Side-chain changes in a minibinder against a DUF1364 protein

The target is a DUF1364 domain-containing protein from Alphaproteobacteria.

Target sequence: MGIVSQKLRNSACGQDCSFSIPGVCNHNPETVVLCHAPSEVKGIGNKSHDYHAAFGCSACHEALDQHRLPEKWHEYFYWLRGLQRTWTIWVEHGLVIIPVDPATAKRRRKKKAKMPSRPIPSRPFPKRAKERA

Starting binder: PSEEILEYVRANIRFMFRLIRLPGMAPPGDSGEELERKRRAYLAFSRRSVAAAERAFREHLEEMRRARANQ

Structure prediction before any mutation:
Amino acid sequence: MGIVSQKLRNSACGQDCSFSIPGVCNHNPETVVLCHAPSEVKGIGNKSHDYHAAFGCSACHEALDQHRLPEKWHEYFYWLRGLQRTWTIWVEHGLVIIPVDPATAKRRRKKKAKMPSRPIPSRPFPKRAKERA
Amino acid sequence: PSEEILEYVRANIRFMFRLIRLPGMAPPGDSGEELERKRRAYLAFSRRSVAAAERAFREHLEEMRRARANQ
């Protein structure tokens, strides 16, 4: 039911896999196709447009489809990586555009959806405090 | 925790889905310079958002590894 773009589908030919899942990726550009994000990733009621997709090798695509990763949010992380990498290529090559400034676009502020900027532990600061103790 | 990372990732993906379009879908009116500025703003935003998610993901994997190894 979504928009089809043969240009976007063709753009996957010969590309590197955008998921690059460690231990899963076959690193074979010949198997790379345009992989549509599943409904869970797209959100409620979103149509399955060809630009809601990522370049994926057959191995990574199958692993995501078959839920072979250890945790559900691992799947979402690799989808985020794949989408961002693929969309970067499309934007750089003019195959898609961004008609709205992200800084001025209305961003739905959900009380439950917070950025993980709170986790300061990305710095080894607490671990170094153990050394002082 | 994984729940917080999941919500951040989902919110990020859904936000990006609302911004991207095919060229034929864009409303006319923006100059080429304005479209280029928006393109660059999007790429910068997208990279920052993914970098934050990757940091959180790595930290969580490390926490899980240590918890299981030191049981």
């Amino acid at each position: 039911m979504g928009i089809v773009s043969q240009k976007l589908r063709n753009s996957a030919c010969g590309q590197d896999c955008s998921f690059s899942i460690p231990g899963v990726c076959n690193h074979n550009p010949e198997t790379v196709v345009l992989c549509h994000a599943p409904s869970e990733v797209k959100g409620i009621g979103n149509k399955s447009h060809d630009y809601h997709a990522a370049f994926g090798c057959s191995a990574c695509h199958e692993a995501l489809d078959q839920h072979r990763l250890p945790e559900k949010w691992h799947e979402y992380f690799y989808w985020l990586r794949g989408l961002q990498r693929t969309w970067t290529i499309w934007v750089e090559h003019g195959l898609v555009i961004i008609p709205v400034d992200p800084a001025t676009a209305k961003r739905r502020r959900k009380k439950k959806a917070k950025m993980p900027s709170r986790p300061i532990p990305s710095r080894p600061f607490p671990k170094r405090a153990k050394e002082r103790a | 925790p994984s729940e917080e990372i999941l919500e951040y990732v989902r919110a990020n993906i859904r936000f990006m889905f609302r911004l991207i379009r095919l060229p034929g879908m864009a409303p006319p009116g923006d100059s080429g310079e304005e479209l280029e500025r928006k393109r660059r703003a999007y790429l910068a935003f997208s990279r920052r958002s993914v970098a934050a998610a990757e940091r959180a993901f790595r930290e969580h994997l490390e926490e899980m590894r240590r918890a299981r190894a030191n049981q």

Nothing here has been measured: all structures and effects on binding are computed predictions.

Trial 1 changes binder arginine 21 to leucine and proline 27 to methionine. Both loop residues touch target Pro99, and Arg21 pairs its backbone with that of target Ile97. Predicted affinity is far lower than for the starting design, which stays in place. The variant cannot be positioned reliably, so a distorted loop is only a guess at the cause.

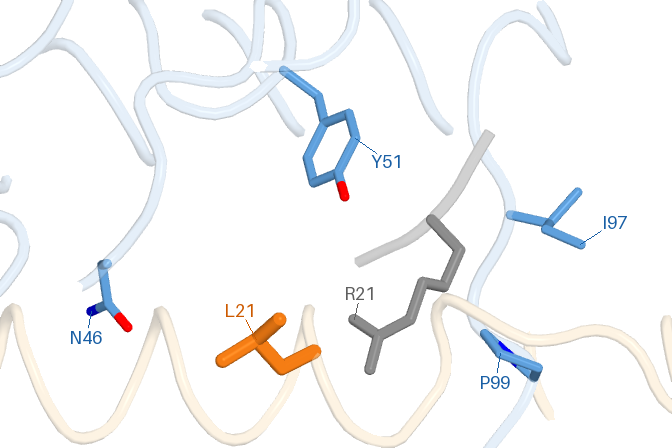
Arginine 21 to leucine, overlaid on the earlier pose, with the old side chain gray, the new one orange and target Asn46, Tyr51, Ile97 and Pro99 blue. Only one of the repeated predictions is pictured each time, with dashes for its possible hydrogen bonds; some don't hold up in repeat predictions, and the text doesn't count them.

Trial 2 changes leucine 6 to phenylalanine in the binder's first helix and serine 46 to tyrosine in its second. Leu6 rests against target Trp73 and Tyr76, while Ser46 grazes target Gln84. The calculation disfavors the pair. Phe6 keeps both partners and Tyr46 reaches target Leu80 and Gln84, but binder Tyr42 loses target Val91, perhaps because the added bulk disturbs the fit.

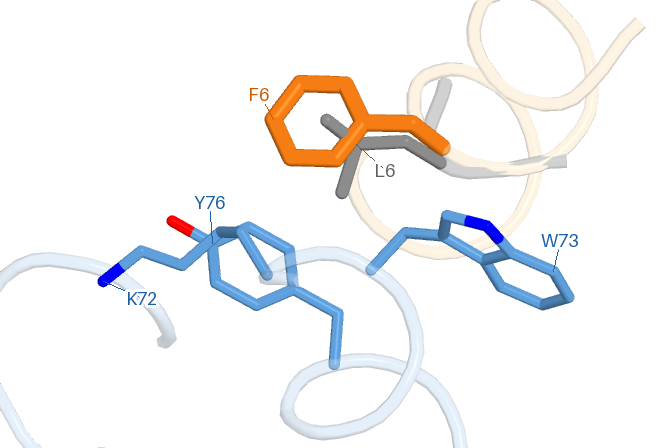
Leucine 6 to phenylalanine, beside target Lys72, Trp73 and Tyr76.

Trial 3 changes arginine 14 to isoleucine and arginine 55 to isoleucine, one in each helix. Arg14 touches target Gly43, and Arg55 has no lasting partner. This is computed to be favorable, and both mutations carry forward. Ile14 adds target Lys42, while Ile55 stays out of contact. Removing positive charge beside a lysine plausibly helps, though neither mutation is tested alone.

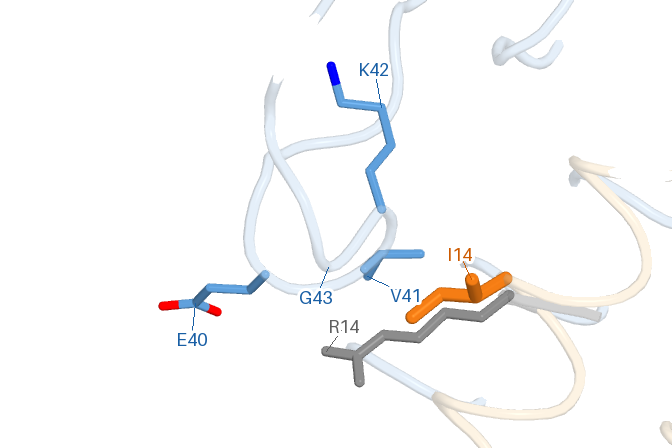
Arginine 14 to isoleucine, near target Lys42 and Gly43.

Trial 4 changes leucine 43 to methionine, where the second helix meets target Thr88 and Val91. Predicted affinity is lower than for the best design so far. Met43 retains only Thr88, suggesting that branched leucine fills this spot better.

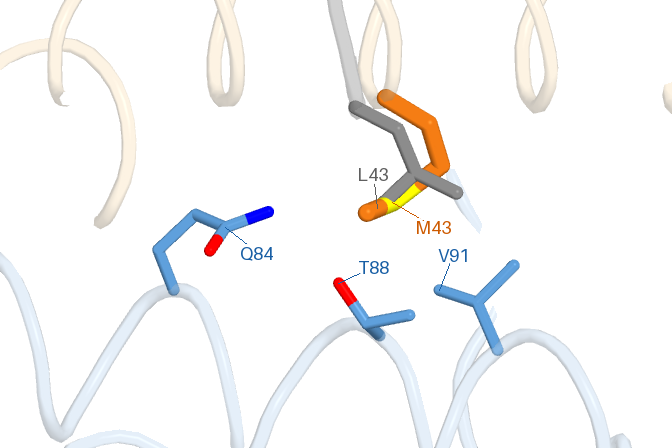
Leucine 43 to methionine, with target Gln84, Thr88 and Val91.

Trial 5 changes phenylalanine 15 to tryptophan and proline 23 to phenylalanine. Phe15, in the first helix, contacts target Pro102, Ala105 and Lys106; Pro23, in the loop, contacts target Leu95 and Ile97. The calculation strongly disfavors this variant. Trp15 loses Lys106, Phe23 loses Ile97 despite a new backbone hydrogen bond to Leu95, and the binder shifts. Larger rings or the loss of proline's rigidity could be responsible.

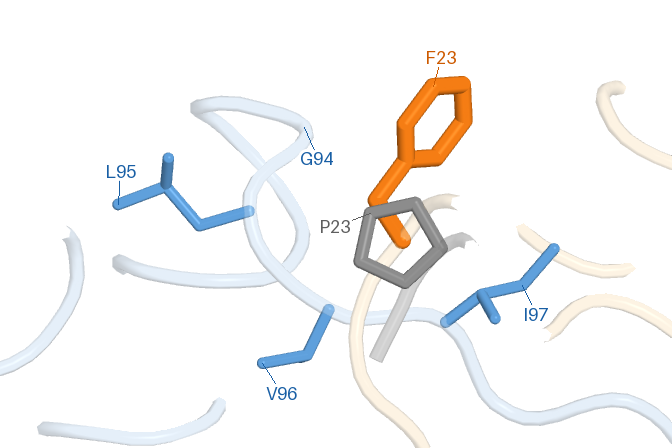
Proline 23 to phenylalanine, along target Gly94 through Ile97.

Trial 6 changes phenylalanine 15 to tyrosine, at that same target loop, and arginine 47 to valine, where the second helix brushes target Gln84. The mutations are predicted to diminish binding. Tyr15 hydrogen-bonds to the backbone of target Pro102 but gives up packing against it and Ala105, while Val47 stays marginal. The new bond may not repay the lost nonpolar contact, although removing Arg47 could also matter.

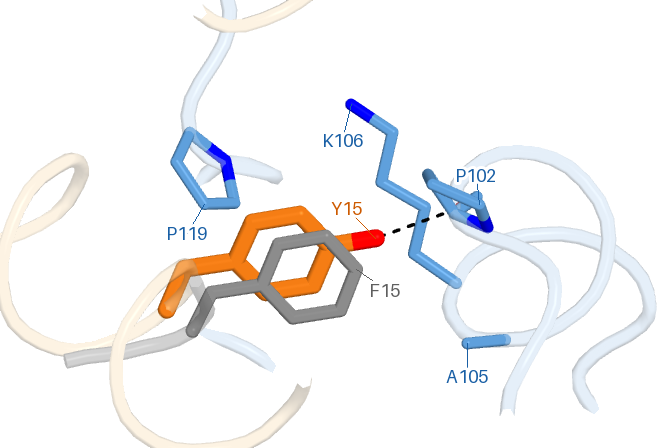
Phenylalanine 15 to tyrosine, near target Pro102, Ala105 and Lys106.

Trial 7 changes isoleucine 5 to phenylalanine and phenylalanine 45 to tryptophan. Ile5, in the first helix, touches target Trp73; Phe45, in the second, touches target Lys106. Predicted affinity is higher, and both are kept. In a shifted pose, Phe5 spans target Trp73 and Phe77, Trp45 lies against target Pro102, and binder Ser2 hydrogen-bonds to Trp73. Aromatic rings pack well against other aromatics and proline, so either mutation could contribute.

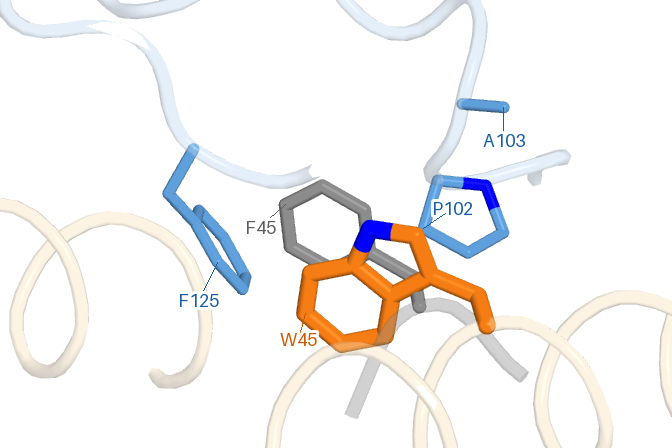
Phenylalanine 45 to tryptophan, near target Pro102, Ala103 and Phe125, with the old binder overlaid on the new pose.

Trial 8 changes isoleucine 13 to leucine and phenylalanine 57 to leucine. Ile13, in the first helix, sits among target Val41, Leu80 and Leu83; Phe57, in the second, meets target Trp73, His74, Phe77 and Tyr78. The result is computed to be highly unfavorable. The binder moves, Leu13 loses Leu83, and Leu57 loses His74 and Tyr78. Both replacements are hydrophobic, so shape and reach probably matter.

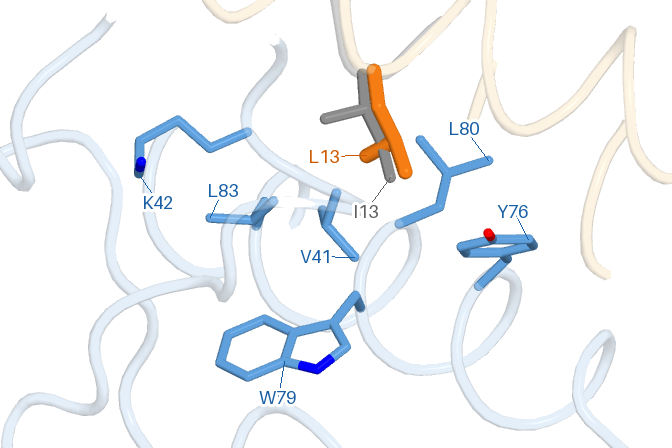
Isoleucine 13 to leucine, among target Val41, Leu80 and Leu83.

Trial 9 changes valine 50 to glutamine, where the second helix leans on target Gln84. The calculation favors it, making this the best design so far. Gln50 keeps that contact and hydrogen-bonds to target Thr88. A longer side chain ending in an amide seems to suit this polar patch.

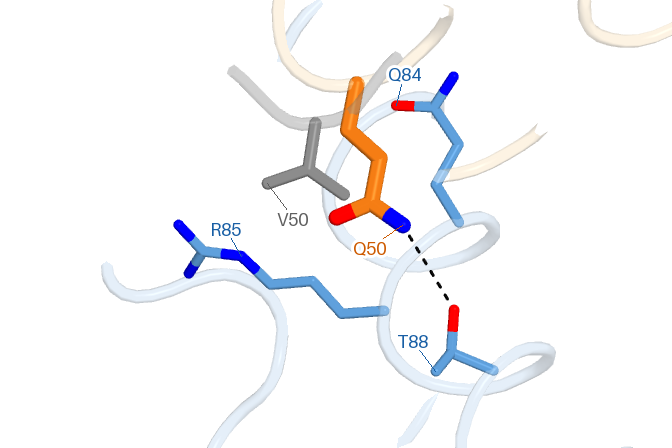
Valine 50 to glutamine, with target Gln84, Arg85 and Thr88.

Trial 10 changes phenylalanine 5 to aspartate and tyrosine 42 to histidine. Phe5 covers target Trp73 and Phe77; Tyr42, in the second helix, covers target Val91, Ile98 and Pro102. Predicted affinity falls sharply. As the pose shifts, Asp5 trades both rings for a salt bridge to target Arg118, and His42 loses Val91. The lost hydrophobic packing likely outweighs the charge pair.

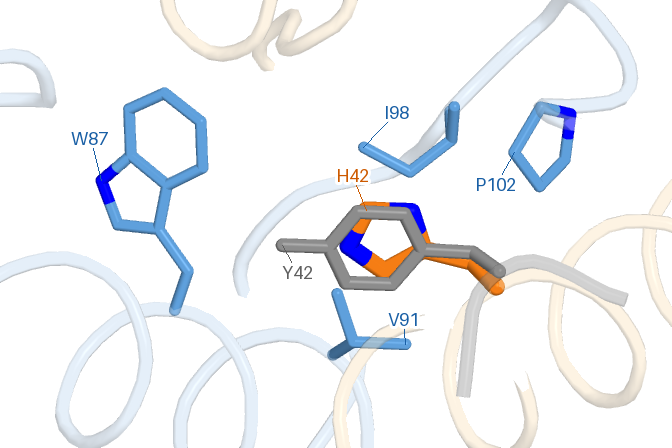
Tyrosine 42 to histidine, beside target Val91, Ile98 and Pro102.

Trial 11 changes phenylalanine 17 to serine, removing a first-helix ring that contacts target Lys42, His52, Leu83 and Trp87. Predicted affinity is about the same, and the mutation is not kept. Ser17 hydrogen-bonds to His52, and the binder resettles with new contacts to target Val4 and Ile98. These may compensate, but the contacts do not fully explain the tolerance.

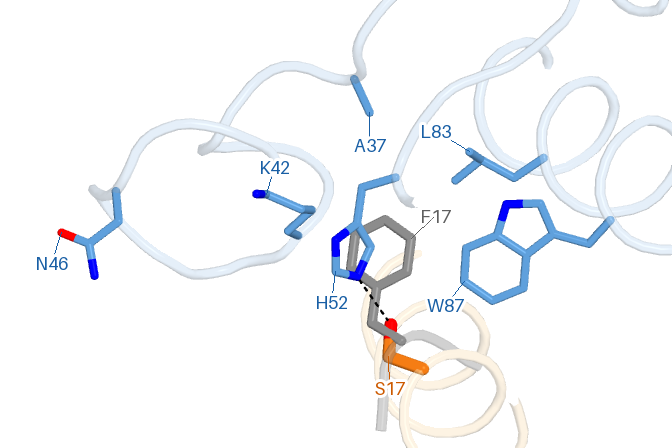
Phenylalanine 17 to serine, among target Lys42, His52, Leu83 and Trp87.

Trial 12 changes arginine 39 to methionine and alanine 51 to leucine in the second helix. Arg39 touches target Val91 and hydrogen-bonds to its backbone; Ala51 has no stable contact. The pair is computed to be roughly neutral and is set aside. Met39 still touches Val91 and Leu51 finds no partner, so the hydrogen bond looks dispensable.

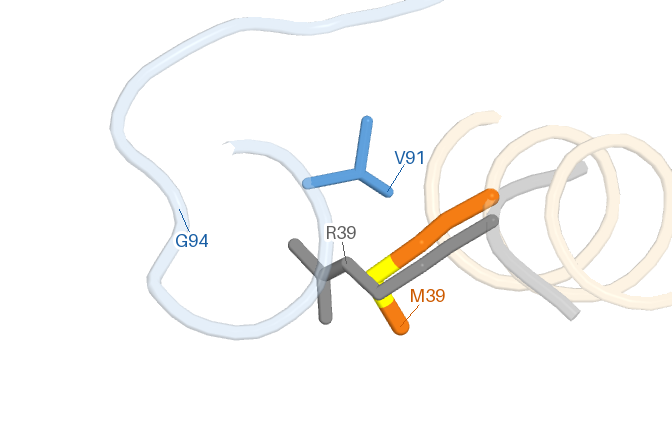
Arginine 39 to methionine, near target Val91 and Gly94.

Trial 13 changes serine 2 to methionine and asparagine 12 to phenylalanine in the first helix. Ser2 hydrogen-bonds to target Trp73, and Asn12 touches target Leu80. The calculation disfavors the combination. Phe12 adds target Gln84, but Met2 loses the hydrogen bond, and binder Phe5 and Val9 slip off target Phe77 as the pose moves. Those losses may outweigh the added surface.

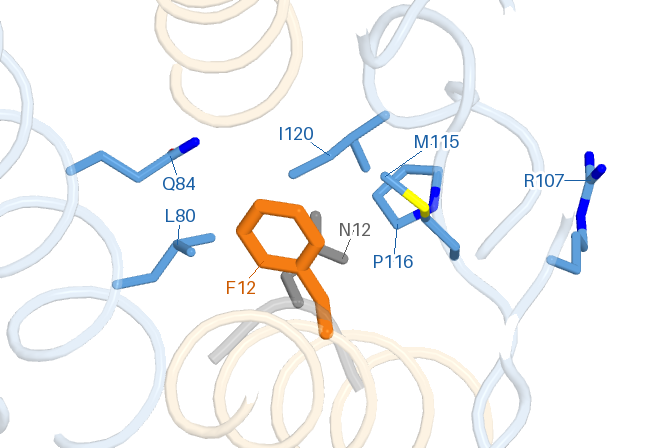
Asparagine 12 to phenylalanine, near target Leu80 and Gln84.

Trial 14 changes valine 9 to leucine, where the first helix faces target Tyr76, Phe77 and Leu80. Predicted binding hardly changes, so valine stays. Leu9 exchanges Leu80 for target Trp73, and binder Phe5 loses Phe77, which looks like packing rearranged without net gain.

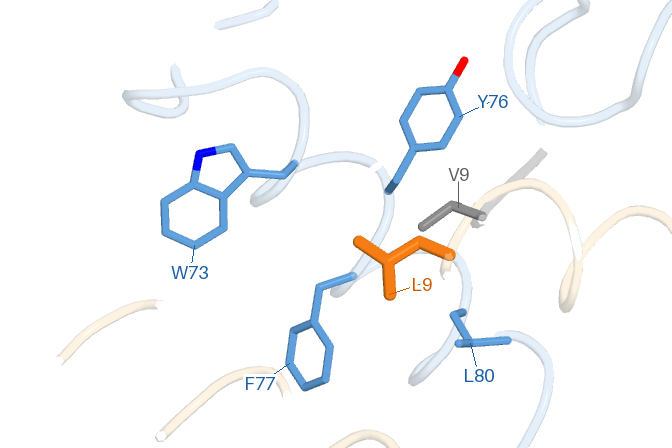
Valine 9 to leucine, with target Trp73, Tyr76, Phe77 and Leu80.

Trial 15 changes phenylalanine 57 to valine and leucine 61 to valine in the second helix. Both touch target Trp73, and Phe57 also reaches target His74, Phe77 and Tyr78. This is predicted to diminish binding greatly. Val57 loses His74 and Tyr78, and Val61 scarcely reaches Trp73. As in trial 8, smaller side chains seem to underfill this aromatic patch, though neither trial isolates position 57.

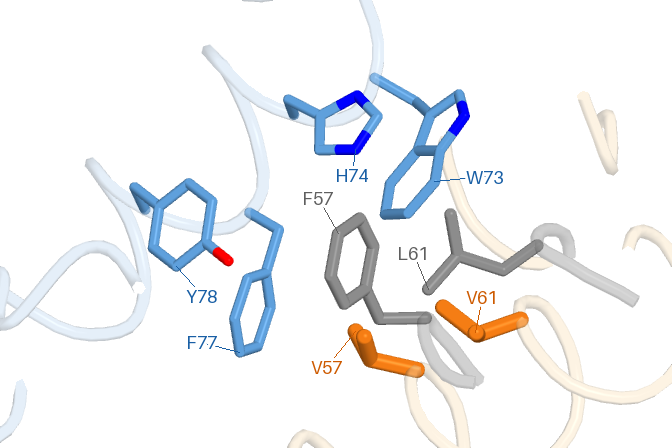
Phenylalanine 57 and leucine 61 to valine, against target Trp73, His74, Phe77 and Tyr78.

Trial 16 changes leucine 6 to methionine and phenylalanine 15 to leucine. Leu6 now contacts target Lys72, Trp73 and Tyr76, and Phe15 contacts target Pro102, Ala105 and Arg107. The calculation finds little difference, and neither is kept. Met6 holds the same partners, while Leu15 only skims Pro102. New hydrogen bonds in the shifted pose, including one from binder Arg10 to target Tyr76, may offset the loss.

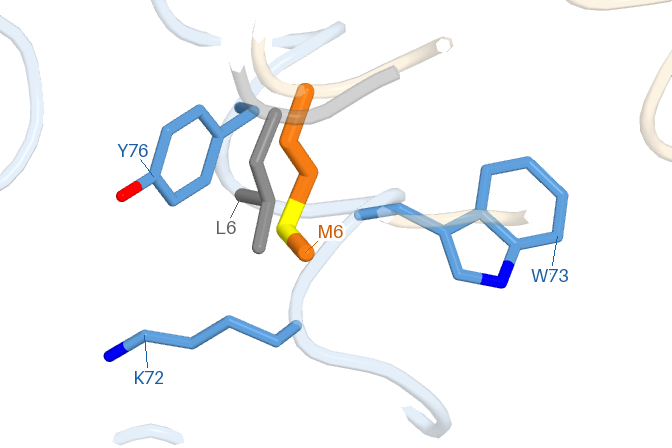
Leucine 6 to methionine, beside target Lys72, Trp73 and Tyr76.

The best design overall comes from trial 9, with far higher predicted affinity than the start and a confidently modelled interface. It carries the new residues Phe5, Ile14, Trp45, Gln50 and Ile55.

Final binder: PSEEFLEYVRANIIFMFRLIRLPGMAPPGDSGEELERKRRAYLAWSRRSQAAAEIAFREHLEEMRRARANQ

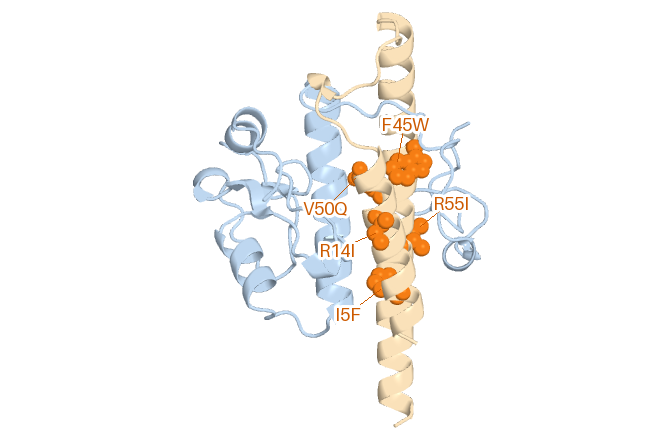
The final complex, with the target pale blue, the binder pale orange and side chains that differ from the start as orange spheres.

The predictions favor a binder that covers the target's aromatic patch around Trp73 and Phe77, using rings at binder positions 5 and 57, aliphatic side chains at 6, 9 and 61, and a small hydrogen-bonding residue at 2. Further along, they favor binder Ile13 and Leu43 for branched packing, Gln50 for reaching target Thr88, and uncharged Ile14 near target Lys42. The target's stretch from Leu95 to Pro102 is met by the binder's Arg21 backbone, Pro23, Pro27, Tyr42 and Trp45. Among these preferences, only those at 43 and 50 rest on single mutations that change the outcome.

Binder positions 9, 17, 39 and 51 tolerate the replacements tried, as do 6 and 15 when given methionine and leucine together. The largest predicted losses come from paired mutations that replace the loop prolines, shrink Phe57, or put more polar residues at 5 and 42, so those are the changes to avoid first.